# Reading a minibinder's interface with a chitin-binding domain

The surface this binder covers, on a chitin-binding type-2 domain-containing protein, is made of strands and loops with a little helix. Aromatic rings, leucines and prolines lie there among charged side chains and exposed backbone.

The target sequence: MRSFNLFAVLSYSVLAVAFTCPKEDIMRTKCMGPKDCLYPNPDNCETFIHCEVNADGVSGRPTVKKCPADLLWNDEKKWCDWPRYSTCPPCSAE

The starting minibinder, 82 residues long: SAEGFIEAKRRFDEGASLDEVLDIIERALSPRNARLFRRIRRKISSRRMLRKLIEILIHLMELGMGDDDYYEALERFEAEIQ

Structure prediction before any mutation:
């Protein structure tokens, strides 16, 4: 009896994340700075994308992270911010 | 400091008083940010407000933000709780 819980497998895979981490950013910065390798999620302003550098040092693994406290992503500041300061308004997702 | 914000969250989750948690936060901030925080903490009257502040501080800590970023975030927090 195959009792694989497909939902548990999904917790290891973020294949729903269509974002490809820009190699040029990873090669240039190695994600070493506090504002490096952080990107907006165009599908959801209450989240952002954090890329972790892979062992090859040139590619990245994207992870969707949720903003705390019902904040929205501010790509200019590279942090989650109050809606009136956010750079990722819902209208732009349309 | 990073360890201070984590301690603040732990004590908050354990049910510590607002003043105890606020003291932990104040000690974790740089001198400049602590001065700003001493003004702001007078306006924090609920555990809901404090939880939101803790979540924001930890968010900035996890991103590795600098002292100026914390200062700006604290100013924005104050403006939103007016």
């Amino acid at each position: 009896m195959r009792s694989f819980n497909l939902f548990a497998v999904l917790s290891y895979s973020v294949l729903a994340v269509a974002f490809t981490c820009p190699k040029e950013d990873i090669m240039r910065t190695k994600c070493m700075g506090p504002k490096d390798c952080l990107y907006p999620n165009p599908d959801n302003c209450e989240t952002f994308i954090h890329c972790e550098v892979n062992a090859d040092g040139v590619s990245g693994r994207p992870t969707v992270k949720k903003c705390p406290a019902d904040l929205l992503w501010n790509d200019e500041k590279k942090w989650c911010d109050w809606p009136r300061y956010s750079t990722c308004p819902p209208c732009s997702a349309e | 400091s990073a360890e201070g914000f984590i301690e603040a969250k732990r004590r908050f989750d354990e049910g510590a008083s607002l003043d105890e948690v606020l003291d932990i936060i104040e000690r974790a901030l740089s001198p400049r940010n602590a001065r700003l925080f001493r003004r702001i903490r007078r306006k924090i009257s609920s555990r809901r407000m404090l939880r939101k502040l803790i979540e924001i501080l930890i968010h900035l800590m996890e991103l590795g933000m600098g002292d100026d970023d914390y200062y700006e975030a604290l100013e924005r927090f104050e403006a939103e709780i007016q």

Binder helices 4 and 5 and their connecting loop face the target. Each mutant is compared with the parent sequence, meaning the best design so far. All structures and changes in binding here are computed, and none is measured.

## Both helices and their connecting loop

What do R76->M and E80->F do together in helix 5? Predicted binding is greatly reduced. In the parent sequence, R76 forms a salt bridge with target D81, and E80 with target R84. With hydrophobic replacements, the binder cannot be placed reliably. Losing the charge pairs is a plausible cause, though the mutations' effects cannot be separated.

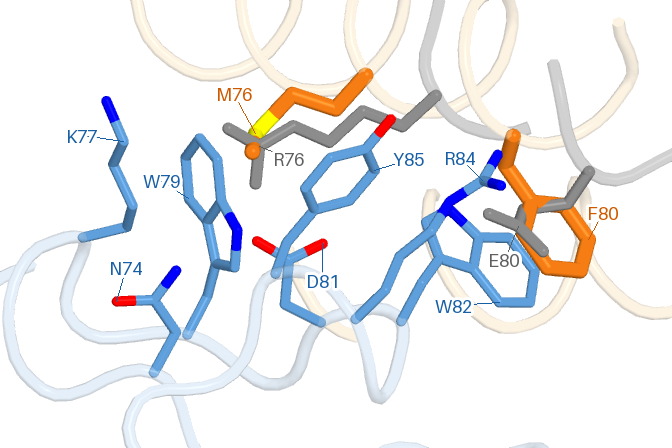
R76->M and E80->F near target D81, W82, R84 and Y85, with old side chains gray, new ones orange and target residues blue. Only one of the repeated predictions is pictured each time, with dashes for its possible hydrogen bonds; the text follows the consensus of the predictions, so the two can differ.

How about H59->Y in helix 4 with E72->T in helix 5? The pair is expected to reduce affinity sharply. Like histidine, tyrosine rests against target F48, P68 and C80 and hydrogen bonds to the C80 backbone. But binder L63 loses target L38 and W79, perhaps displaced by the larger ring, and threonine gives up the salt bridge to target K77.

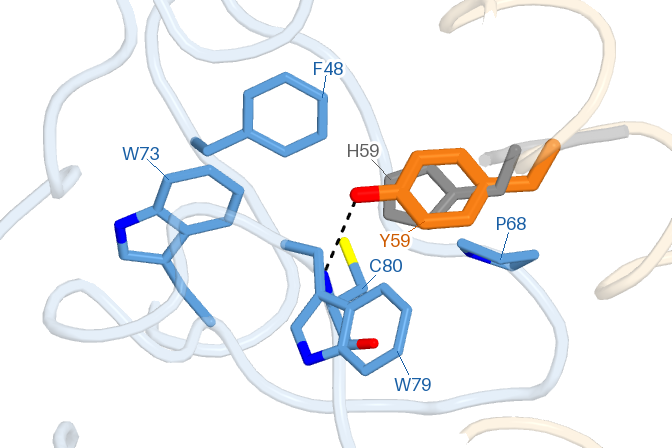
H59->Y beside target F48, P68 and C80.

Does I56->V in helix 4, with M65->L in the loop, make a difference? Predicted binding is essentially unchanged. Valine only grazes target L71, where isoleucine meets both L71 and W82, while leucine preserves methionine's contacts with target K35 and W79. A new salt bridge from binder K52 to target D70 may compensate. The parent sequence stays.

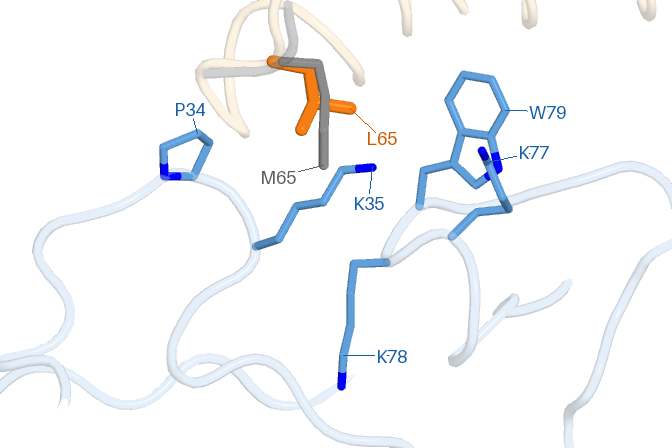
M65->L beside target P34, K35 and W79.

What follows from H59->W and E80->D, one on each helix? A large drop in affinity is predicted. Tryptophan reaches target W79 but loses target F48 and the C80 hydrogen bond, and binder L63 and M65 come away from W79. Aspartate keeps glutamate's charge, yet seems too short to bridge to target R84.

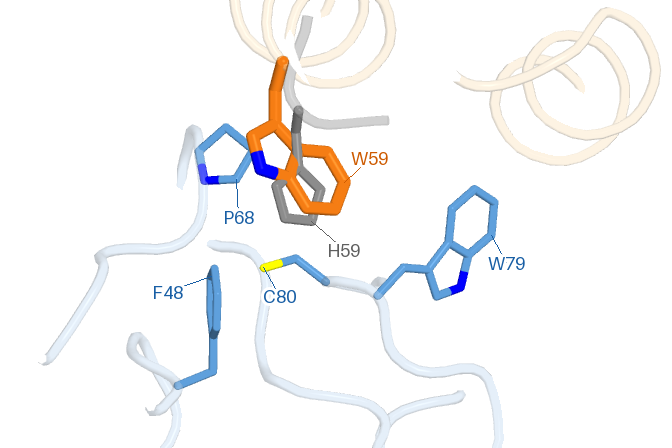
H59->W among target F48, P68, W79 and C80.

## Helix 4 along target P68 to L71

What if binder position 56 loses its side chain through I56->G? Predicted binding is reduced. Isoleucine covers target L71 and W82, whereas glycine makes no lasting contact, and binder E55 loses its hydrogen bond to target A69. Glycine probably leaves a hydrophobic gap and may also loosen the helix.

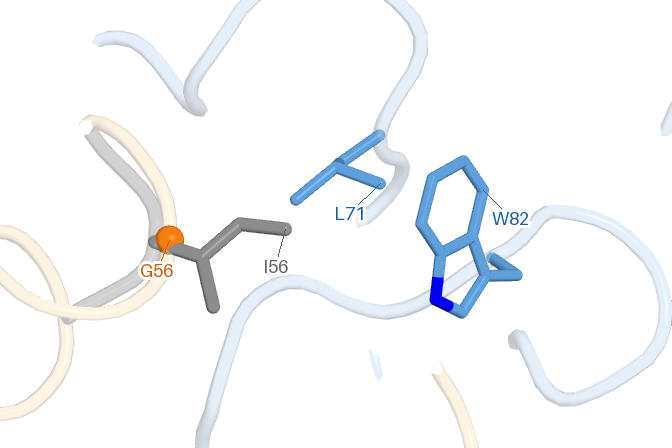
I56->G opposite target L71 and W82.

And an aromatic ring there, with I56->F? This too is expected to reduce affinity. Phenylalanine still lies against target L71 and W82, so the contacts do not explain the result. The site may prefer a branched aliphatic shape to a flat ring.

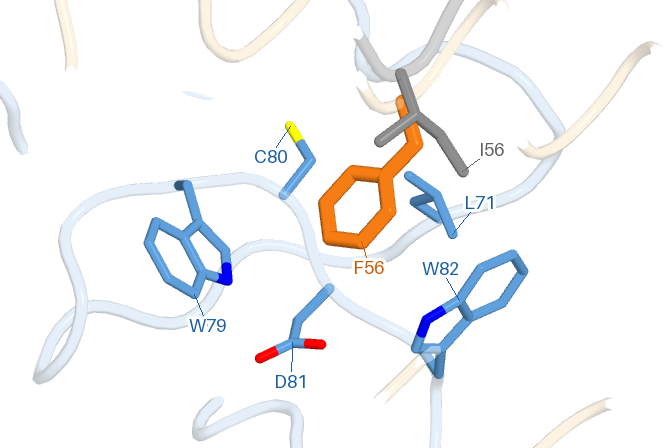
I56->F near target L71, C80 and W82.

How does the neighbouring mutation E55->I fare? Modelled affinity falls. Glutamate's hydrogen bond to the target A69 backbone gives way to nonpolar contact with target P68 and A69. Although binder K52 picks up a bond to that backbone, position 55 appears better served by a polar group.

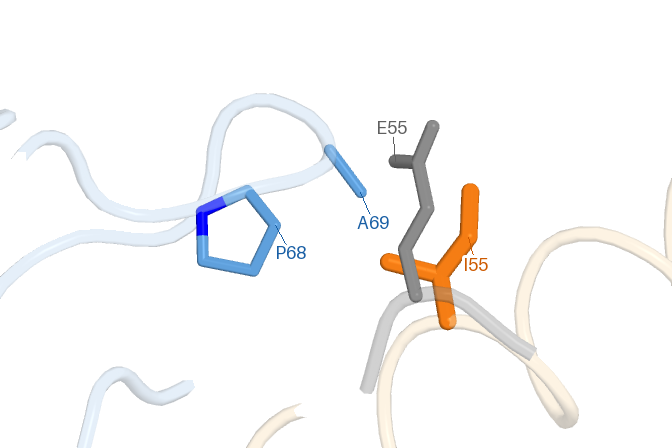
E55->I alongside target P68 and A69.

## The connecting loop and helix 4

What does M65->A do in the loop? It reduces predicted binding. Methionine stretches to target K35 and W79, while alanine has no stable partner, and binder E55 again loses its hydrogen bond. Since the earlier mutant with leucine here holds level, reach seems to matter.

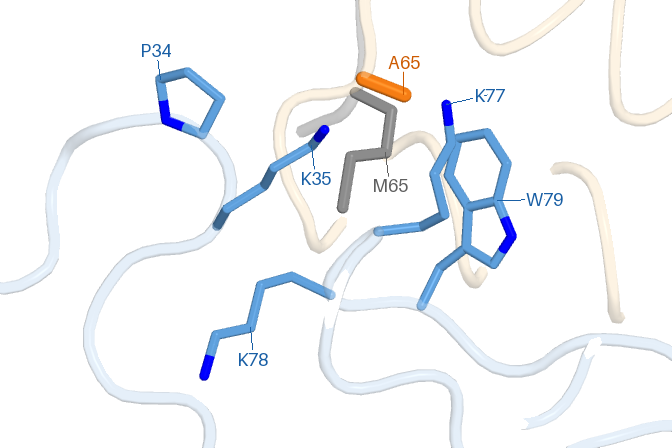
M65->A facing target K35, K78 and W79.

Suppose amides go in through L63->N, late in helix 4, and E72->Q? Predicted binding is much reduced. Leucine sits against target L38 and W79, but asparagine merely brushes target P34 and L38. Glutamine trades the salt bridge with target K77 for a hydrogen bond. Binder M65 also leaves target W79, so poorer burial of that ring may contribute.

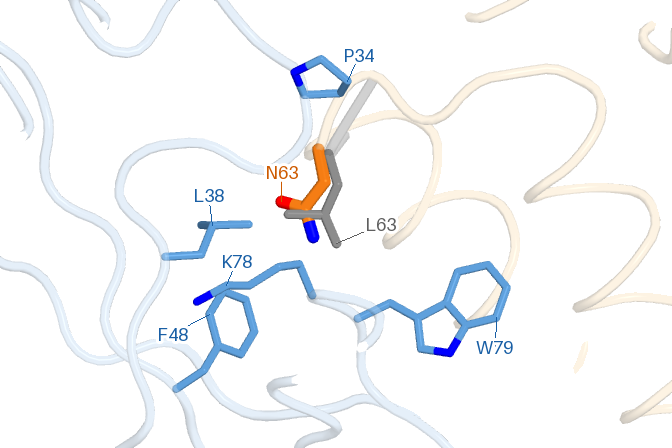
L63->N near target P34, L38 and W79.

What comes of I56->Q with L63->T, both in helix 4? Affinity is expected to decline. Glutamine retains target L71 and bonds to the target C80 backbone, but lets go of W82. Threonine loses target L38 and W79 and only skims P34. The new polar contact apparently cannot repay the missing hydrophobic ones.

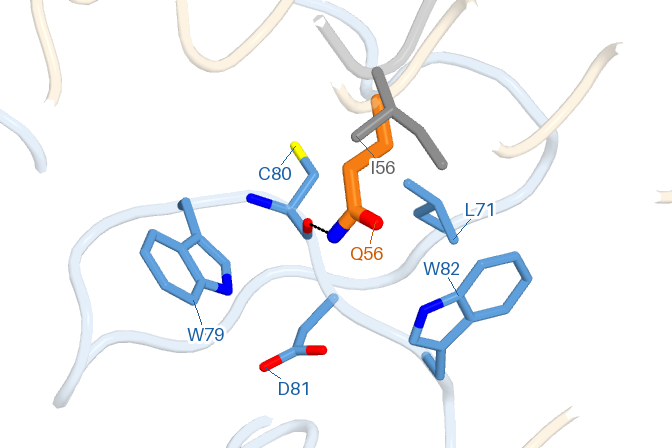
I56->Q near target L71, C80 and W82.

What does H59->W do on its own? Predicted binding drops steeply. Tryptophan keeps target F48, P68 and C80 and adds W79, but the backbone hydrogen bond disappears. As in the tyrosine mutant, binder I56 loses target W82 and binder L63 loses target L38 and W79. A bigger ring seems to lever its neighbours away.

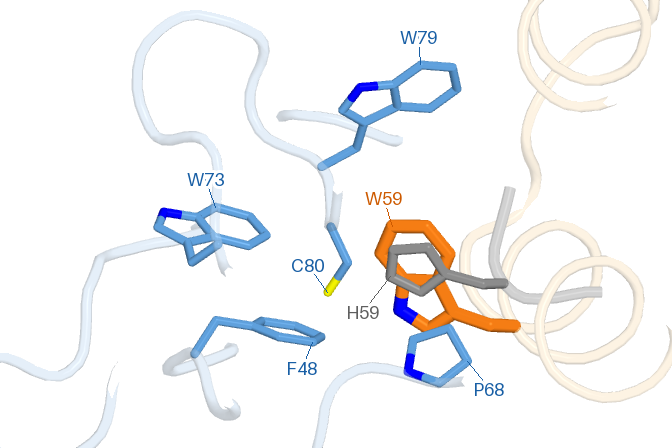
H59->W with target F48, P68, W73, W79 and C80.

Do K52->R in helix 4 and G64->Q in the loop shift anything? Predicted binding stays about the same. Arginine exchanges lysine's contact with target A69 for target W82 and a salt bridge to D70, possibly offset by the loss of binder E55's hydrogen bond. Position 64 hardly reaches target P34 either way. Neither mutation is kept.

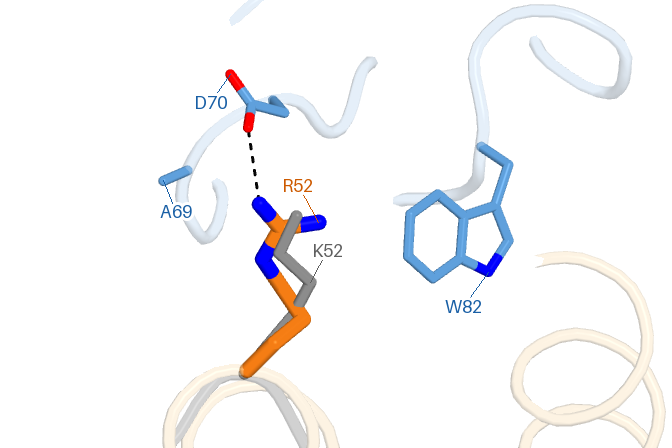
K52->R beside target A69, D70 and W82.

## Around target K77 and W79

What happens with L18->M in helix 2 and E72->I in helix 5? Predicted binding is improved, and both mutations enter the parent sequence. Position 18 has no persistent target contact before or after. Isoleucine stays against target W79, and binder D69 takes over glutamate's salt bridge to target K77. A nonpolar neighbour may suit the tryptophan better, though neither mutation is tested alone.

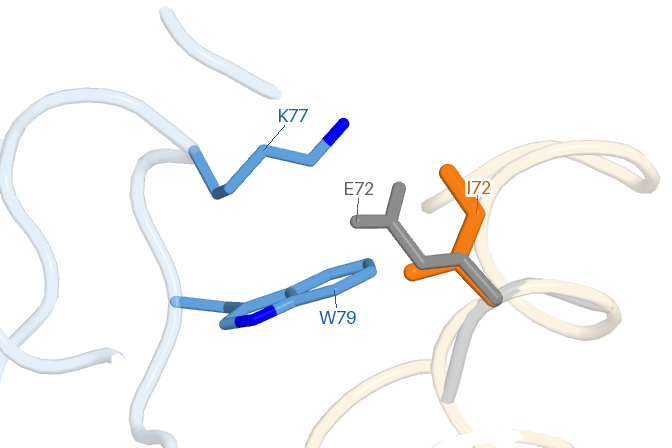
E72->I next to target K77 and W79.

How does this parent sequence respond to D69->W in helix 5? The mutation is expected to reduce affinity severely. Aspartate pairs with target K35 and K77 and touches W79, whereas the mutant has no dependable modelled arrangement. A bulky neutral ring probably fits poorly between those lysines.

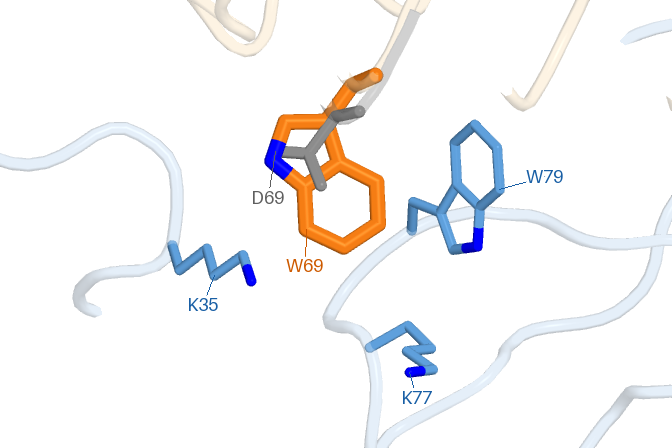
D69->W among target K35, K77 and W79.

What about M65->F in the loop plus R76->W in helix 5? Predicted binding is far weaker. In the parent sequence, methionine meets target P34, K35 and W79, and arginine pairs with target D81 beside Y85. The mutant's placement is too uncertain to read contacts from, but lost charge and rigid bulk could both contribute.

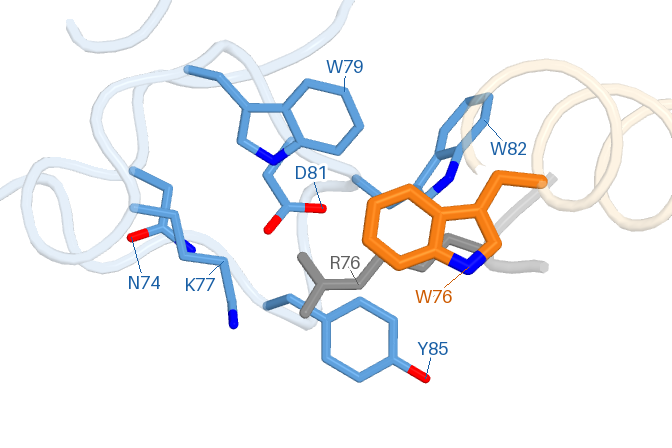
R76->W near target D81, W82 and Y85.

Where does M65->R alone lead? It is expected to enhance affinity, and it joins the parent sequence. Arginine gives up methionine's contact with target K35, lies along target K78 and W79, and hydrogen bonds to the backbone of target P34, K77 and K78. Its long stem can cover the ring while its tip donates to carbonyl oxygens, which seems to outweigh binder D69's lost salt bridge with target K35.

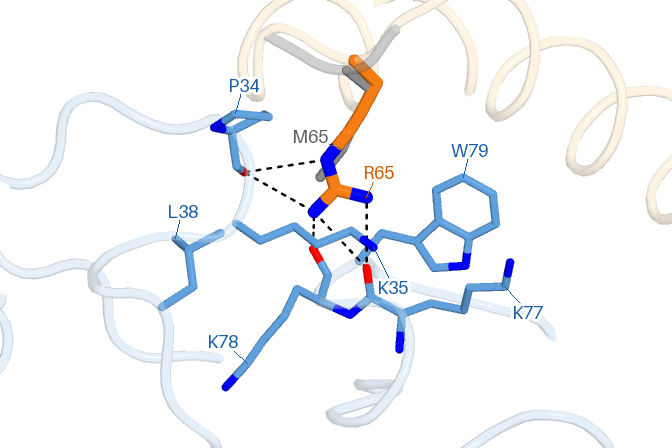
M65->R amid target P34, K77, K78 and W79.

## Across target F48 and W82

What is the effect of L63->F with R76->V, one on each helix? Modelled binding is greatly reduced. Phenylalanine keeps target L38 but moves from W79 to target F48 and H50. Valine touches target W82 and Y85 but cannot replace arginine's salt bridge to D81. Either loss could be responsible.

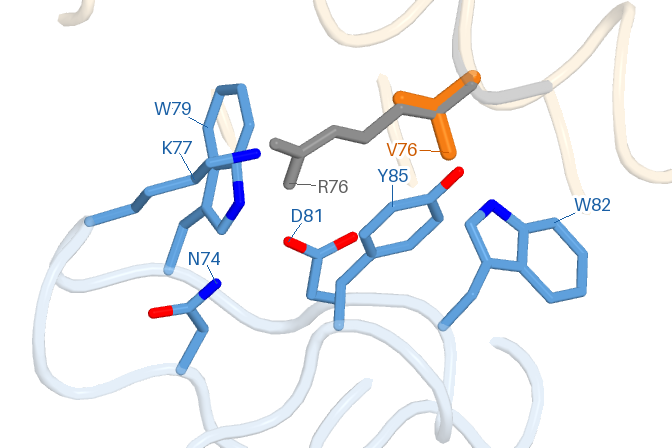
R76->V facing target D81, W82 and Y85.

How do H59->L in helix 4 and E80->Y in helix 5 compare with the parent sequence? They bring a large predicted loss of affinity. Leucine maintains contact with target F48, P68 and C80, and tyrosine with target W82. However, the hydrogen bond to target C80 and the salt bridge to target R84 vanish, suggesting that nonpolar contact alone is insufficient.

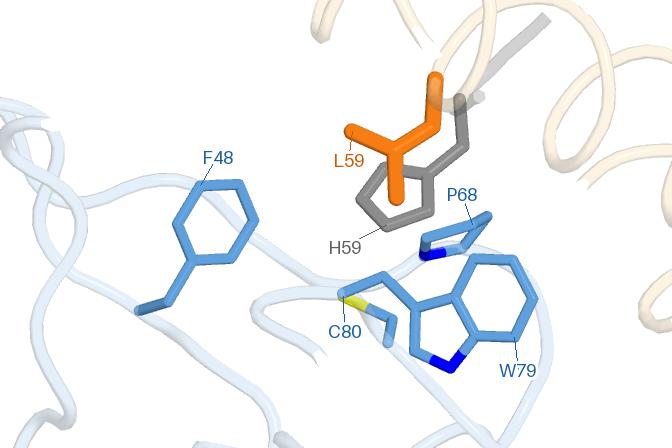
H59->L beside target F48, P68 and C80.

## What this surface asks of a binder

The best design carries L18->M, E72->I and M65->R. Its predicted binding is improved over the start, and its interface is modelled with confidence.

Its sequence: SAEGFIEAKRRFDEGASMDEVLDIIERALSPRNARLFRRIRRKISSRRMLRKLIEILIHLMELGRGDDDYYIALERFEAEIQ

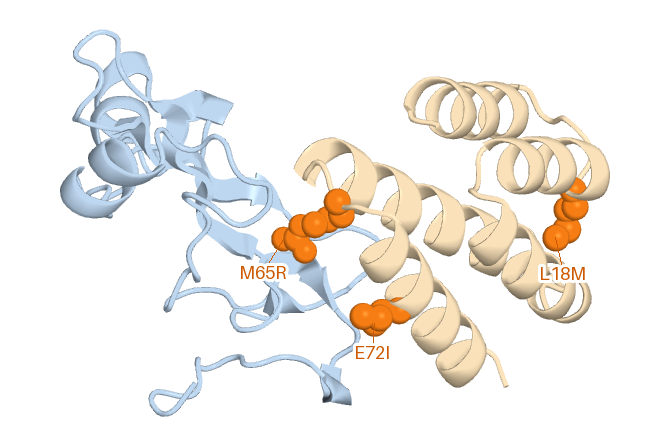
The final complex, with the target pale blue, the binder pale orange and the side chains from L18->M, M65->R and E72->I as orange spheres.

The predictions favor surrounding target W79 with binder L60, L63, R65, D69 and I72. Position 65 does best with a long side chain that also bonds to the target backbone. On helix 4, they favor a polar E55, a branched aliphatic residue at 56 against target L71 and W82, and histidine at 59, which combines modest size with a hydrogen bond to target C80. On helix 5, they favor an acidic D69 near the target lysines, R76 opposite target D81 and E80 opposite target R84. The evidence at binder positions 63, 72, 76 and 80 comes only from paired mutations, and L60 is never varied.

The changes to avoid, by these predictions, are larger rings at binder position 59, glycine or phenylalanine at 56, alanine at 65, small polar residues at 63, and hydrophobic replacements for the charges at 69, 76 and 80.